Student: A histidine lies on a strand of our target, the DUF2147 domain-containing protein from Eikenella, in a site that mixes greasy and charged side chains with a proline-rich loop. How does this nanobody meet that surface?

Target sequence: MKAFLPFLLLATALPAIARPPADFSGHWVGREVDGSIDNQFKMSLEQQGDTVSGKWSHSISRASQENVPDSSGKVRGIIRNGRLTLEYCTEKSPAPQSSLYPPCPQYHRSFGYYVLQSDDTLMERKDNGFRPETYIIWHRDRKN

Starting nanobody: EVQLVESGGGLVQAGGSLRLSCVASGINIGRHILAWYRQPPGNERDWVATIPGDDAEYADSVKGRFTVSRDNAKNTLYLQMNSLEPEDTATYYCWDAYAKIWGQGTLVTVSS

Structure prediction before any mutation:
């Protein structure tokens, strides 16, 4: 008399989890030190489908200890093939407005594009004819 | 100390040309958004041209006559001004939008 061993296949195979769409939403901080100038760039972005909207700011500090006013304004953009292109307009600036950074609600396109390197890292890039050149590496501010 | 120093201004007759220079020190301007502004006598400072990288944008009043350029090896911004008109008379300033600093200015006078 041979007992049938029940083949209990413990199915540990989870269903394939669809990779979530790229999400540019969040608070992003970029920093660049150039000589005695410490630049801080911030963006607060909100993604809806293939569109992005938000705000930007730029502050500096320097060894001269001058009080230099911040620049700030609005940003909008479009995602295409994993690349975010942004347009900027200015609400505050220490210099008169130019056609490159018009007063809101008139926008001007940025020169480069943005790629999510990871959930917490956003790469600002420009093509230089041979390979992309990275300008600013932005990090997600998790405290918000 | 971070500085921008303009030079190359002077007196020129209408139809003439001048080349302005803006030399930076204490910073590297290579990837900065740089601009030229001008202040006519008794008036506000007006935008002339901006160079955010390798391309440039110009005010309508100077398009086709003025050319902005940079030489990163010399840390210098240039403004080539051709076909000058008396209305181009002003003190010319360079501006670095990343460093948020002005130069001291250079006077251009165009006589008729």

Tutor: Every structure and binding effect we discuss is predicted by computation, not measured in a laboratory. Numbering runs sequentially along each chain, without an antibody scheme. The binder's CDR3 lies against target Phe41, His58 and Ile60, its CDR1 reaches target Asp34 and Tyr135, and its CDR2 and framework meet the target loop around Pro96 and Leu100.

Student: What does Y98W in CDR3 do?

Tutor: It ranks better than the start and becomes the current lead. Binder Tyr98 rests against target Phe41. Tryptophan keeps that contact, spreads across target Glu32, Asp34, Ile37 and Asn39, and hydrogen-bonds to Glu32, while its backbone bonds to Asn39 and His58. The larger ring, with its NH donor, seems to suit this partly greasy, partly polar patch.

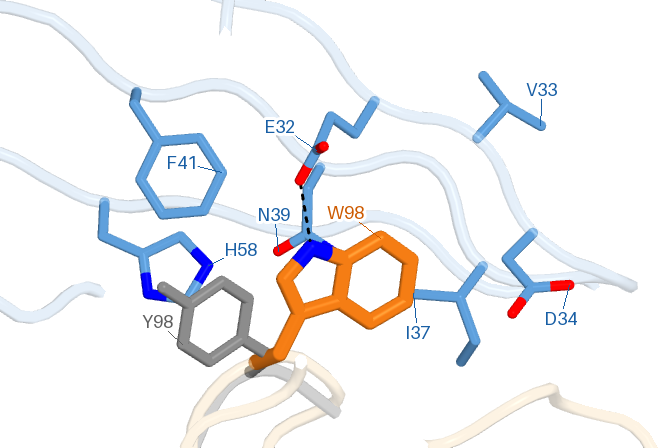
Y98W, with the old side chain in gray, the new one in orange and target residues, including Glu32, Asn39 and Phe41, in blue. Here and below, any dashes link polar atoms that lie close in one sampled model; the text counts only contacts that most of the models share.

Student: With Trp98 carried forward, what about R31Y in CDR1?

Tutor: The design ranks about level with the current lead. Binder Arg31 forms a salt bridge with target Glu133, hydrogen-bonds to the backbone of Thr134 and contacts Tyr135. Tyrosine simply leans on Thr134. Those polar links may be worth little, as is common where water competes for them.

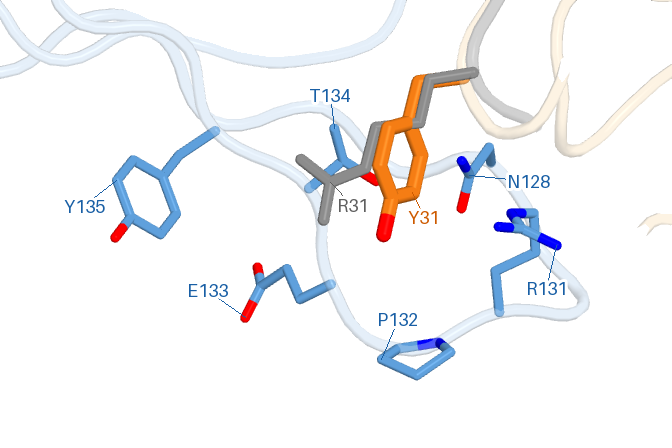
R31Y beside target Glu133, Thr134 and Tyr135.

Student: How does A97N in CDR3 fare?

Tutor: The ranking hardly moves. Alanine and asparagine both just graze target His58 and Tyr101, so the added amide apparently finds no partner. Elsewhere, binder Arg31 stops resting against target Tyr135, at no evident cost.

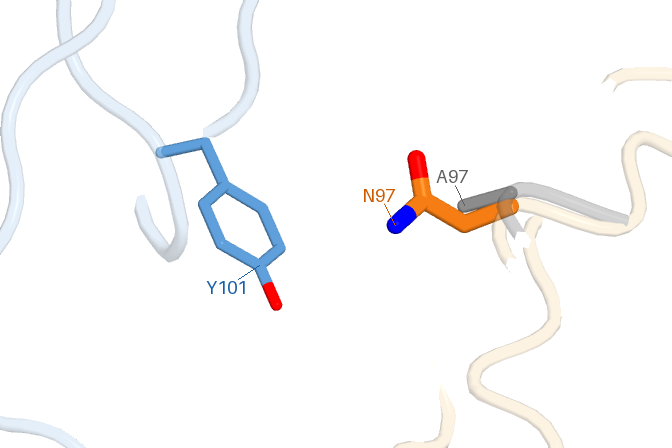
A97N near target Tyr101.

Student: And R31W?

Tutor: That ranks far worse. Arginine's links to target Glu133, Thr134 and Tyr135 give way to a complex that cannot be modelled reliably. Since tyrosine is tolerated, losing the charge is an unlikely cause. Tryptophan may be too bulky here, but there are no dependable contacts to confirm it.

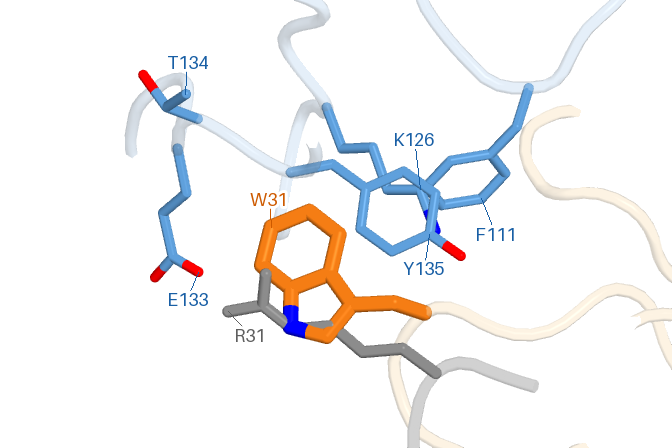
R31W with target Phe111, Lys126, Glu133 and Tyr135.

Student: What happens with A99F in CDR3?

Tutor: It ranks about the same as the current lead. Binder Ala99 touches target Ile37 and bonds through its backbone to Arg62. Phenylalanine gives up that bond and covers target Glu32, Asp34, Ile37 and Asn39. Its binder neighbors gain some packing, while binder Arg31 loses target Tyr135 and binder Glu57 loses its bond to target Ser99. Gains and losses plausibly cancel.

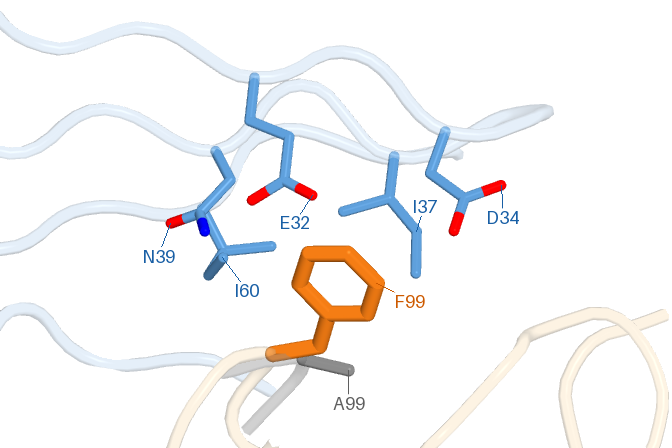
A99F among target Glu32, Asp34, Ile37 and Asn39.

Student: Where does G26S in CDR1 land?

Tutor: It ranks neither better nor worse. Binder Gly26 only brushes target Gly35 and Ser36, and serine only brushes Gly35. At this rim of the interface, a hydroxyl seems to have little to engage.

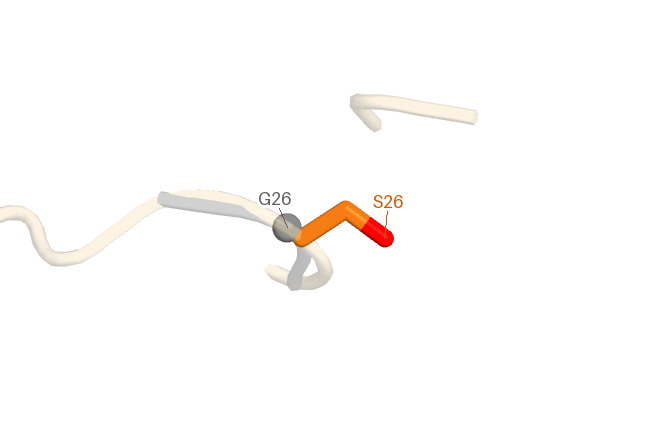
G26S, with no target residue close enough to be drawn.

Student: What about R31G?

Tutor: The rank is essentially unchanged. Glycine gives up arginine's salt bridge and hydrogen bonds, leaving faint contact with target Lys126 and Phe130. That the whole side chain can go suggests it adds little to predicted binding.

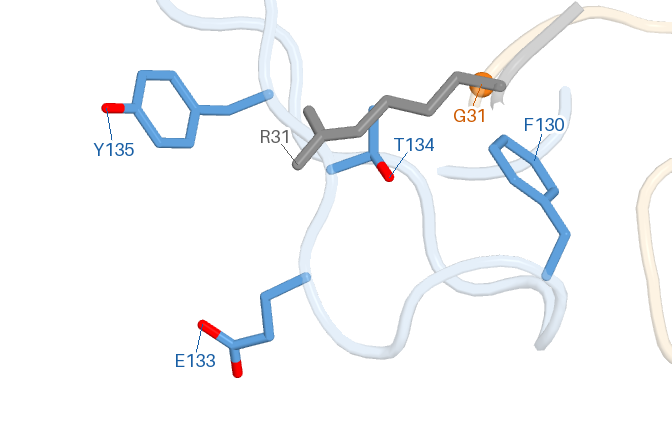
R31G with target Phe130, Glu133, Thr134 and Tyr135.

Student: And R31K?

Tutor: This design also ranks alongside the current lead. Lysine keeps the positive charge, but it only skims target Tyr135 and does not reproduce arginine's bridge to Glu133. Again the bridge looks dispensable, though nothing is gained and binder Arg31 stays.

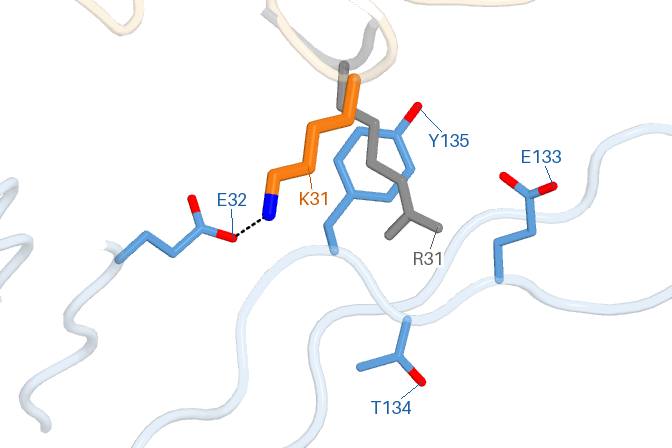
R31K near target Glu32, Glu133, Thr134 and Tyr135.

Student: How does W98T compare?

Tutor: It ranks worse. Threonine retains the backbone bond to target His58 but loses the bonds to Glu32 and Asn39, along with all of tryptophan's packing. Binder Glu57 also loses its bond to target Ser99. A short side chain probably cannot span the patch that the ring covers.

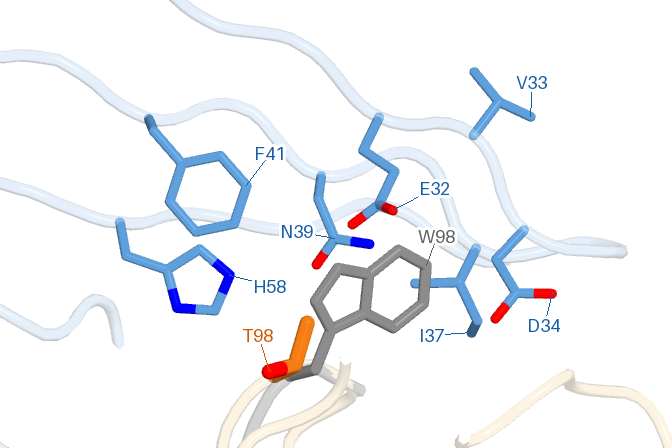
W98T with target Glu32, Asn39, Phe41 and His58.

Student: What does G26D do?

Tutor: It leaves the ranking about where it is. Like glycine, aspartate makes only glancing contact with target Gly35 and Ser36. The position appears peripheral enough to accept a negative charge without profiting from it.

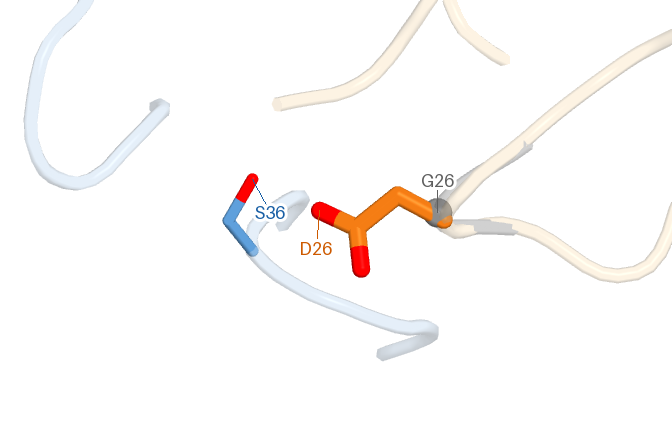
G26D beside target Ser36.

Student: And the mutation W98V?

Tutor: The design ranks far worse. Tryptophan's contacts across the target's strands are replaced by no trustworthy arrangement at all. Valine is hydrophobic but short and has no side-chain donor, so greasiness alone seems insufficient. The contacts cannot tell us why it fares worse than the similarly shaped threonine.

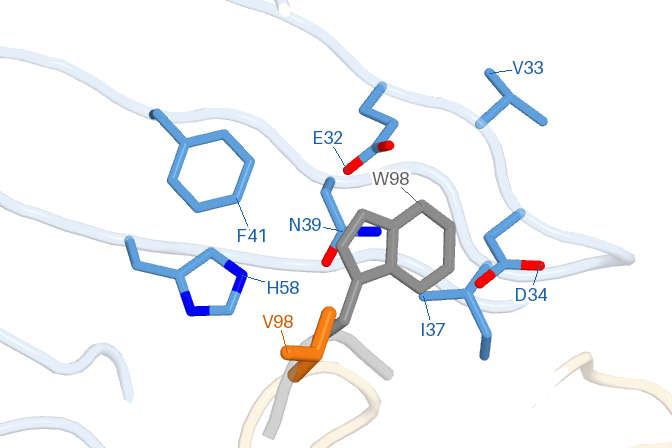
W98V with target Glu32, Ile37, Asn39 and Phe41.

Student: What comes of A99W?

Tutor: Against the current lead, it ranks worse. Tryptophan keeps alanine's contact with target Ile37 and backbone bond to Arg62, and adds Asp34, Asn39 and Ile60. Binder Glu57 loses its bond to target Ser99, but that also happens with the tolerated phenylalanine. Crowding beside binder Trp98 is possible, though the contacts do not explain the drop.

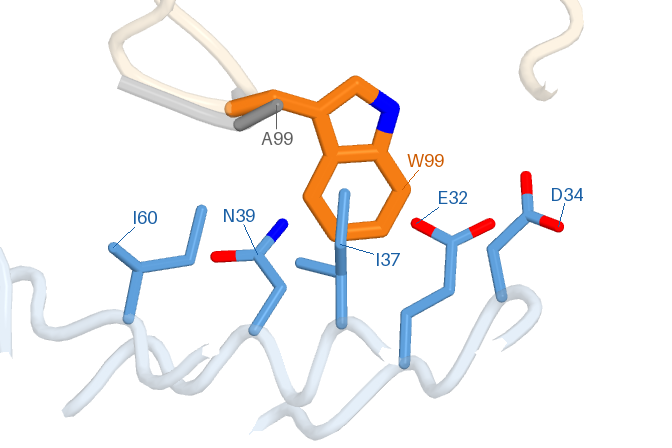
A99W among target Asp34, Ile37, Asn39 and Ile60.

Student: How about E57N in CDR2?

Tutor: This one ranks far worse. Binder Glu57 hydrogen-bonds to target Ser99 and His108 and lies against target Leu100 and His108. With asparagine, the nanobody has no reliable placement. The shorter, neutral side chain may fail to hold His108, which looks the more important partner, since A99F loses the Ser99 bond without falling in rank.

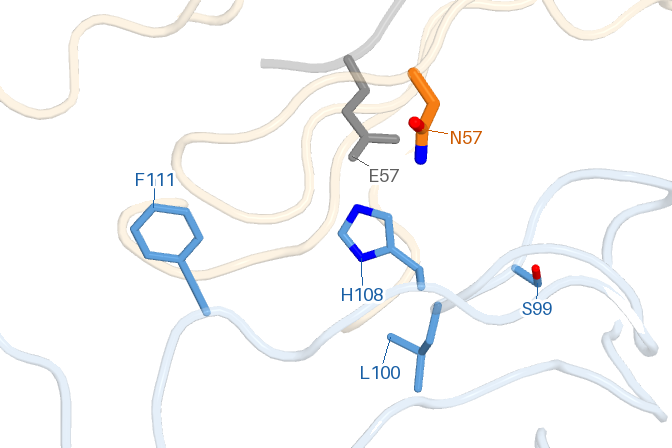
E57N with target Ser99, Leu100, His108 and Phe111.

Student: What does K100L in CDR3 do?

Tutor: It ranks far better, so the current lead now carries Y98W/K100L. Binder Lys100 lies along target His58, Ile60 and Val68, hydrogen-bonding to Ser71 and the backbones of His58 and Pro69. Leucine drops those bonds, keeps the packing and adds target Pro94. This largely nonpolar pocket probably prefers a hydrocarbon to a charge that must shed water.

Other contacts shift too. Binder Trp95 now packs against and hydrogen-bonds to target Tyr101, while binder Ile33 moves from that tyrosine to target Phe111.

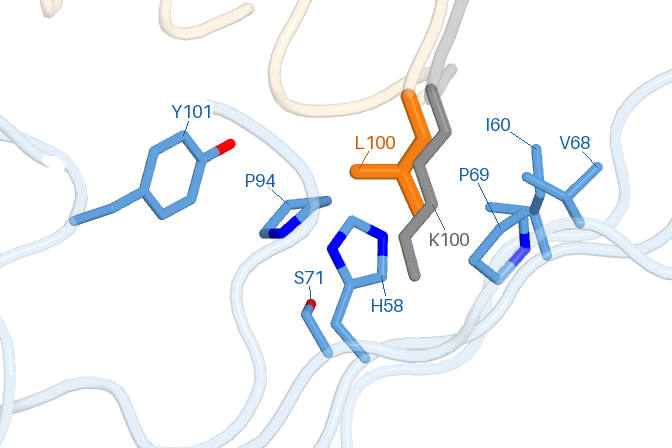
K100L among target His58, Ile60, Val68 and Pro94.

Student: From that lead, what about L100S?

Tutor: Serine ranks far worse. Leucine's packing against target His58, Ile60, Val68 and Pro94 disappears, and serine makes just a backbone bond to Arg62. Binder Trp98 also loses target Phe41 and its bond to His58. Removing lysine's charge is evidently not enough; the pocket seems to need filling, which may also steady the rest of CDR3.

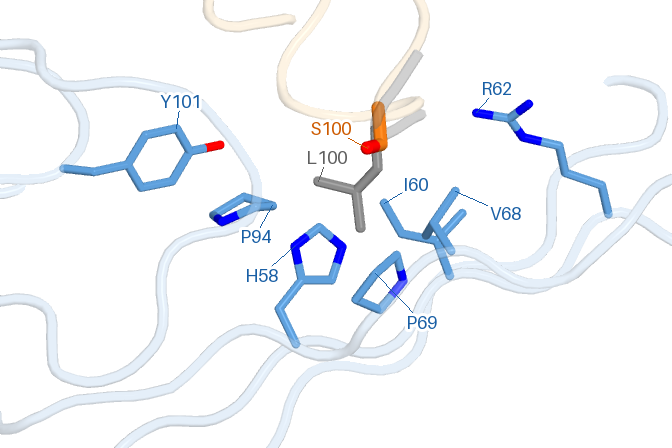
L100S with target His58, Ile60, Arg62 and Val68.

Student: How does W98Y fare alongside the leucine?

Tutor: It ranks worse than the current lead. Tyrosine touches target Phe41 and Ile136 and keeps the backbone bond to His58, but loses Glu32, Asp34, Ile37 and Asn39. Tryptophan is therefore favored over tyrosine with either lysine or leucine at binder position 100.

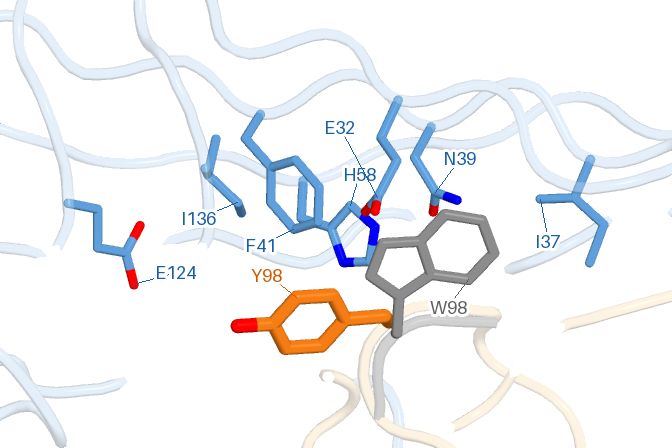
W98Y with target Glu32, Phe41, His58 and Ile136.

Student: What about I27M in CDR1?

Tutor: The two designs rank about equally. Binder Ile27 rests on target Asp34, whereas methionine only grazes Asp34 and Ile37. Binder Ile101 picks up contact with target Arg62, perhaps offsetting a small loss.

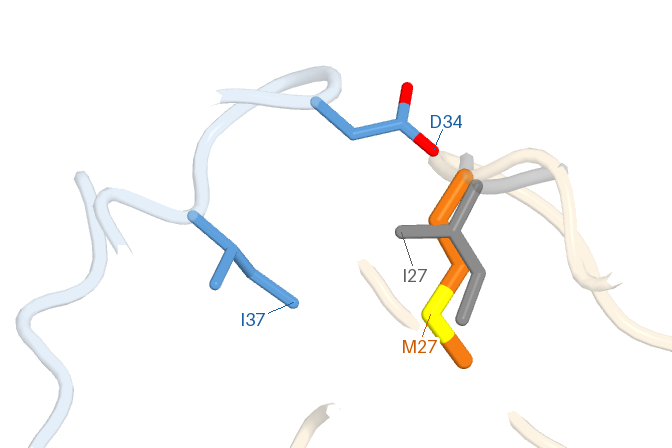
I27M near target Asp34 and Ile37.

Student: And N28D?

Tutor: That mutation ranks far worse. Both asparagine and aspartate bond through their backbone to target Asp34, but aspartate brings a negative charge near that acid, so repulsion is a reasonable inference. Farther away, binder Trp95 loses target Tyr101 and binder Leu100 loses target Pro94, although other binder residues gain some packing along the same loop.

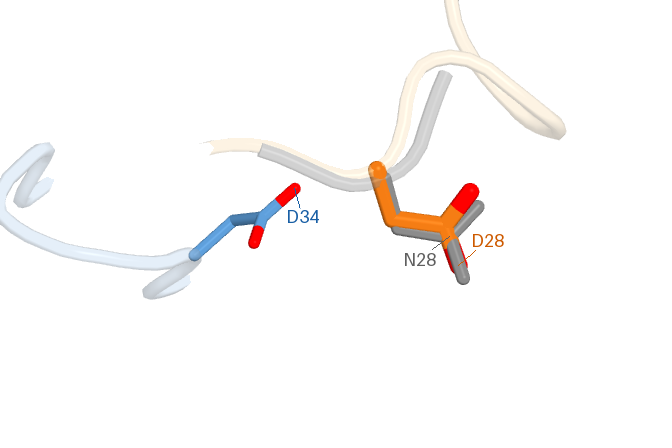
N28D beside target Asp34.

Student: Which design comes out best overall?

Tutor: The one with Y98W/K100L, which ranks far better than the start and has a confidently predicted interface.

Its sequence is: EVQLVESGGGLVQAGGSLRLSCVASGINIGRHILAWYRQPPGNERDWVATIPGDDAEYADSVKGRFTVSRDNAKNTLYLQMNSLEPEDTATYYCWDAWALIWGQGTLVTVSS

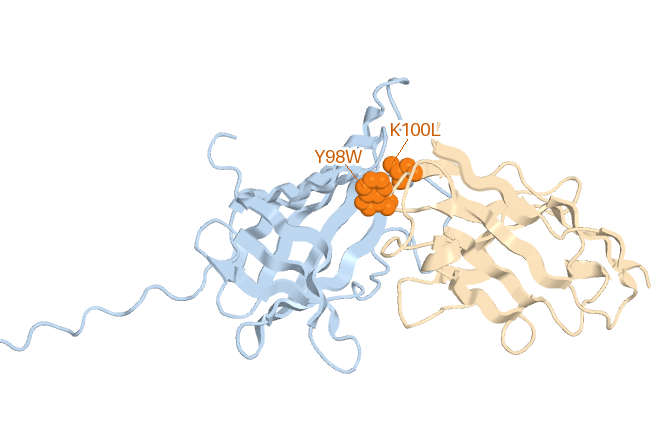
The whole final complex, with the target pale blue, the binder pale orange and the Y98W/K100L side chains as orange spheres.

Student: So what does this target want from a binder?

Tutor: The predictions favor two CDR3 anchors: tryptophan at binder position 98, covering the target patch from Glu32 to Phe41, and a nonpolar side chain such as leucine at 100, filling the space among target His58, Ile60, Val68 and Pro94. They also favor keeping binder Glu57 facing target His108, and neutral binder Asn28 by target Asp34. Binder Tyr37, Trp95 and Trp102 line the proline-rich loop, though no mutation tests them.

Binder positions 26, 27 and 97 accept the changes tried without benefit, as does 31 apart from tryptophan. The predictions disfavor small side chains at 98 or 100, tryptophan at 31 or 99, asparagine at 57 and aspartate at 28.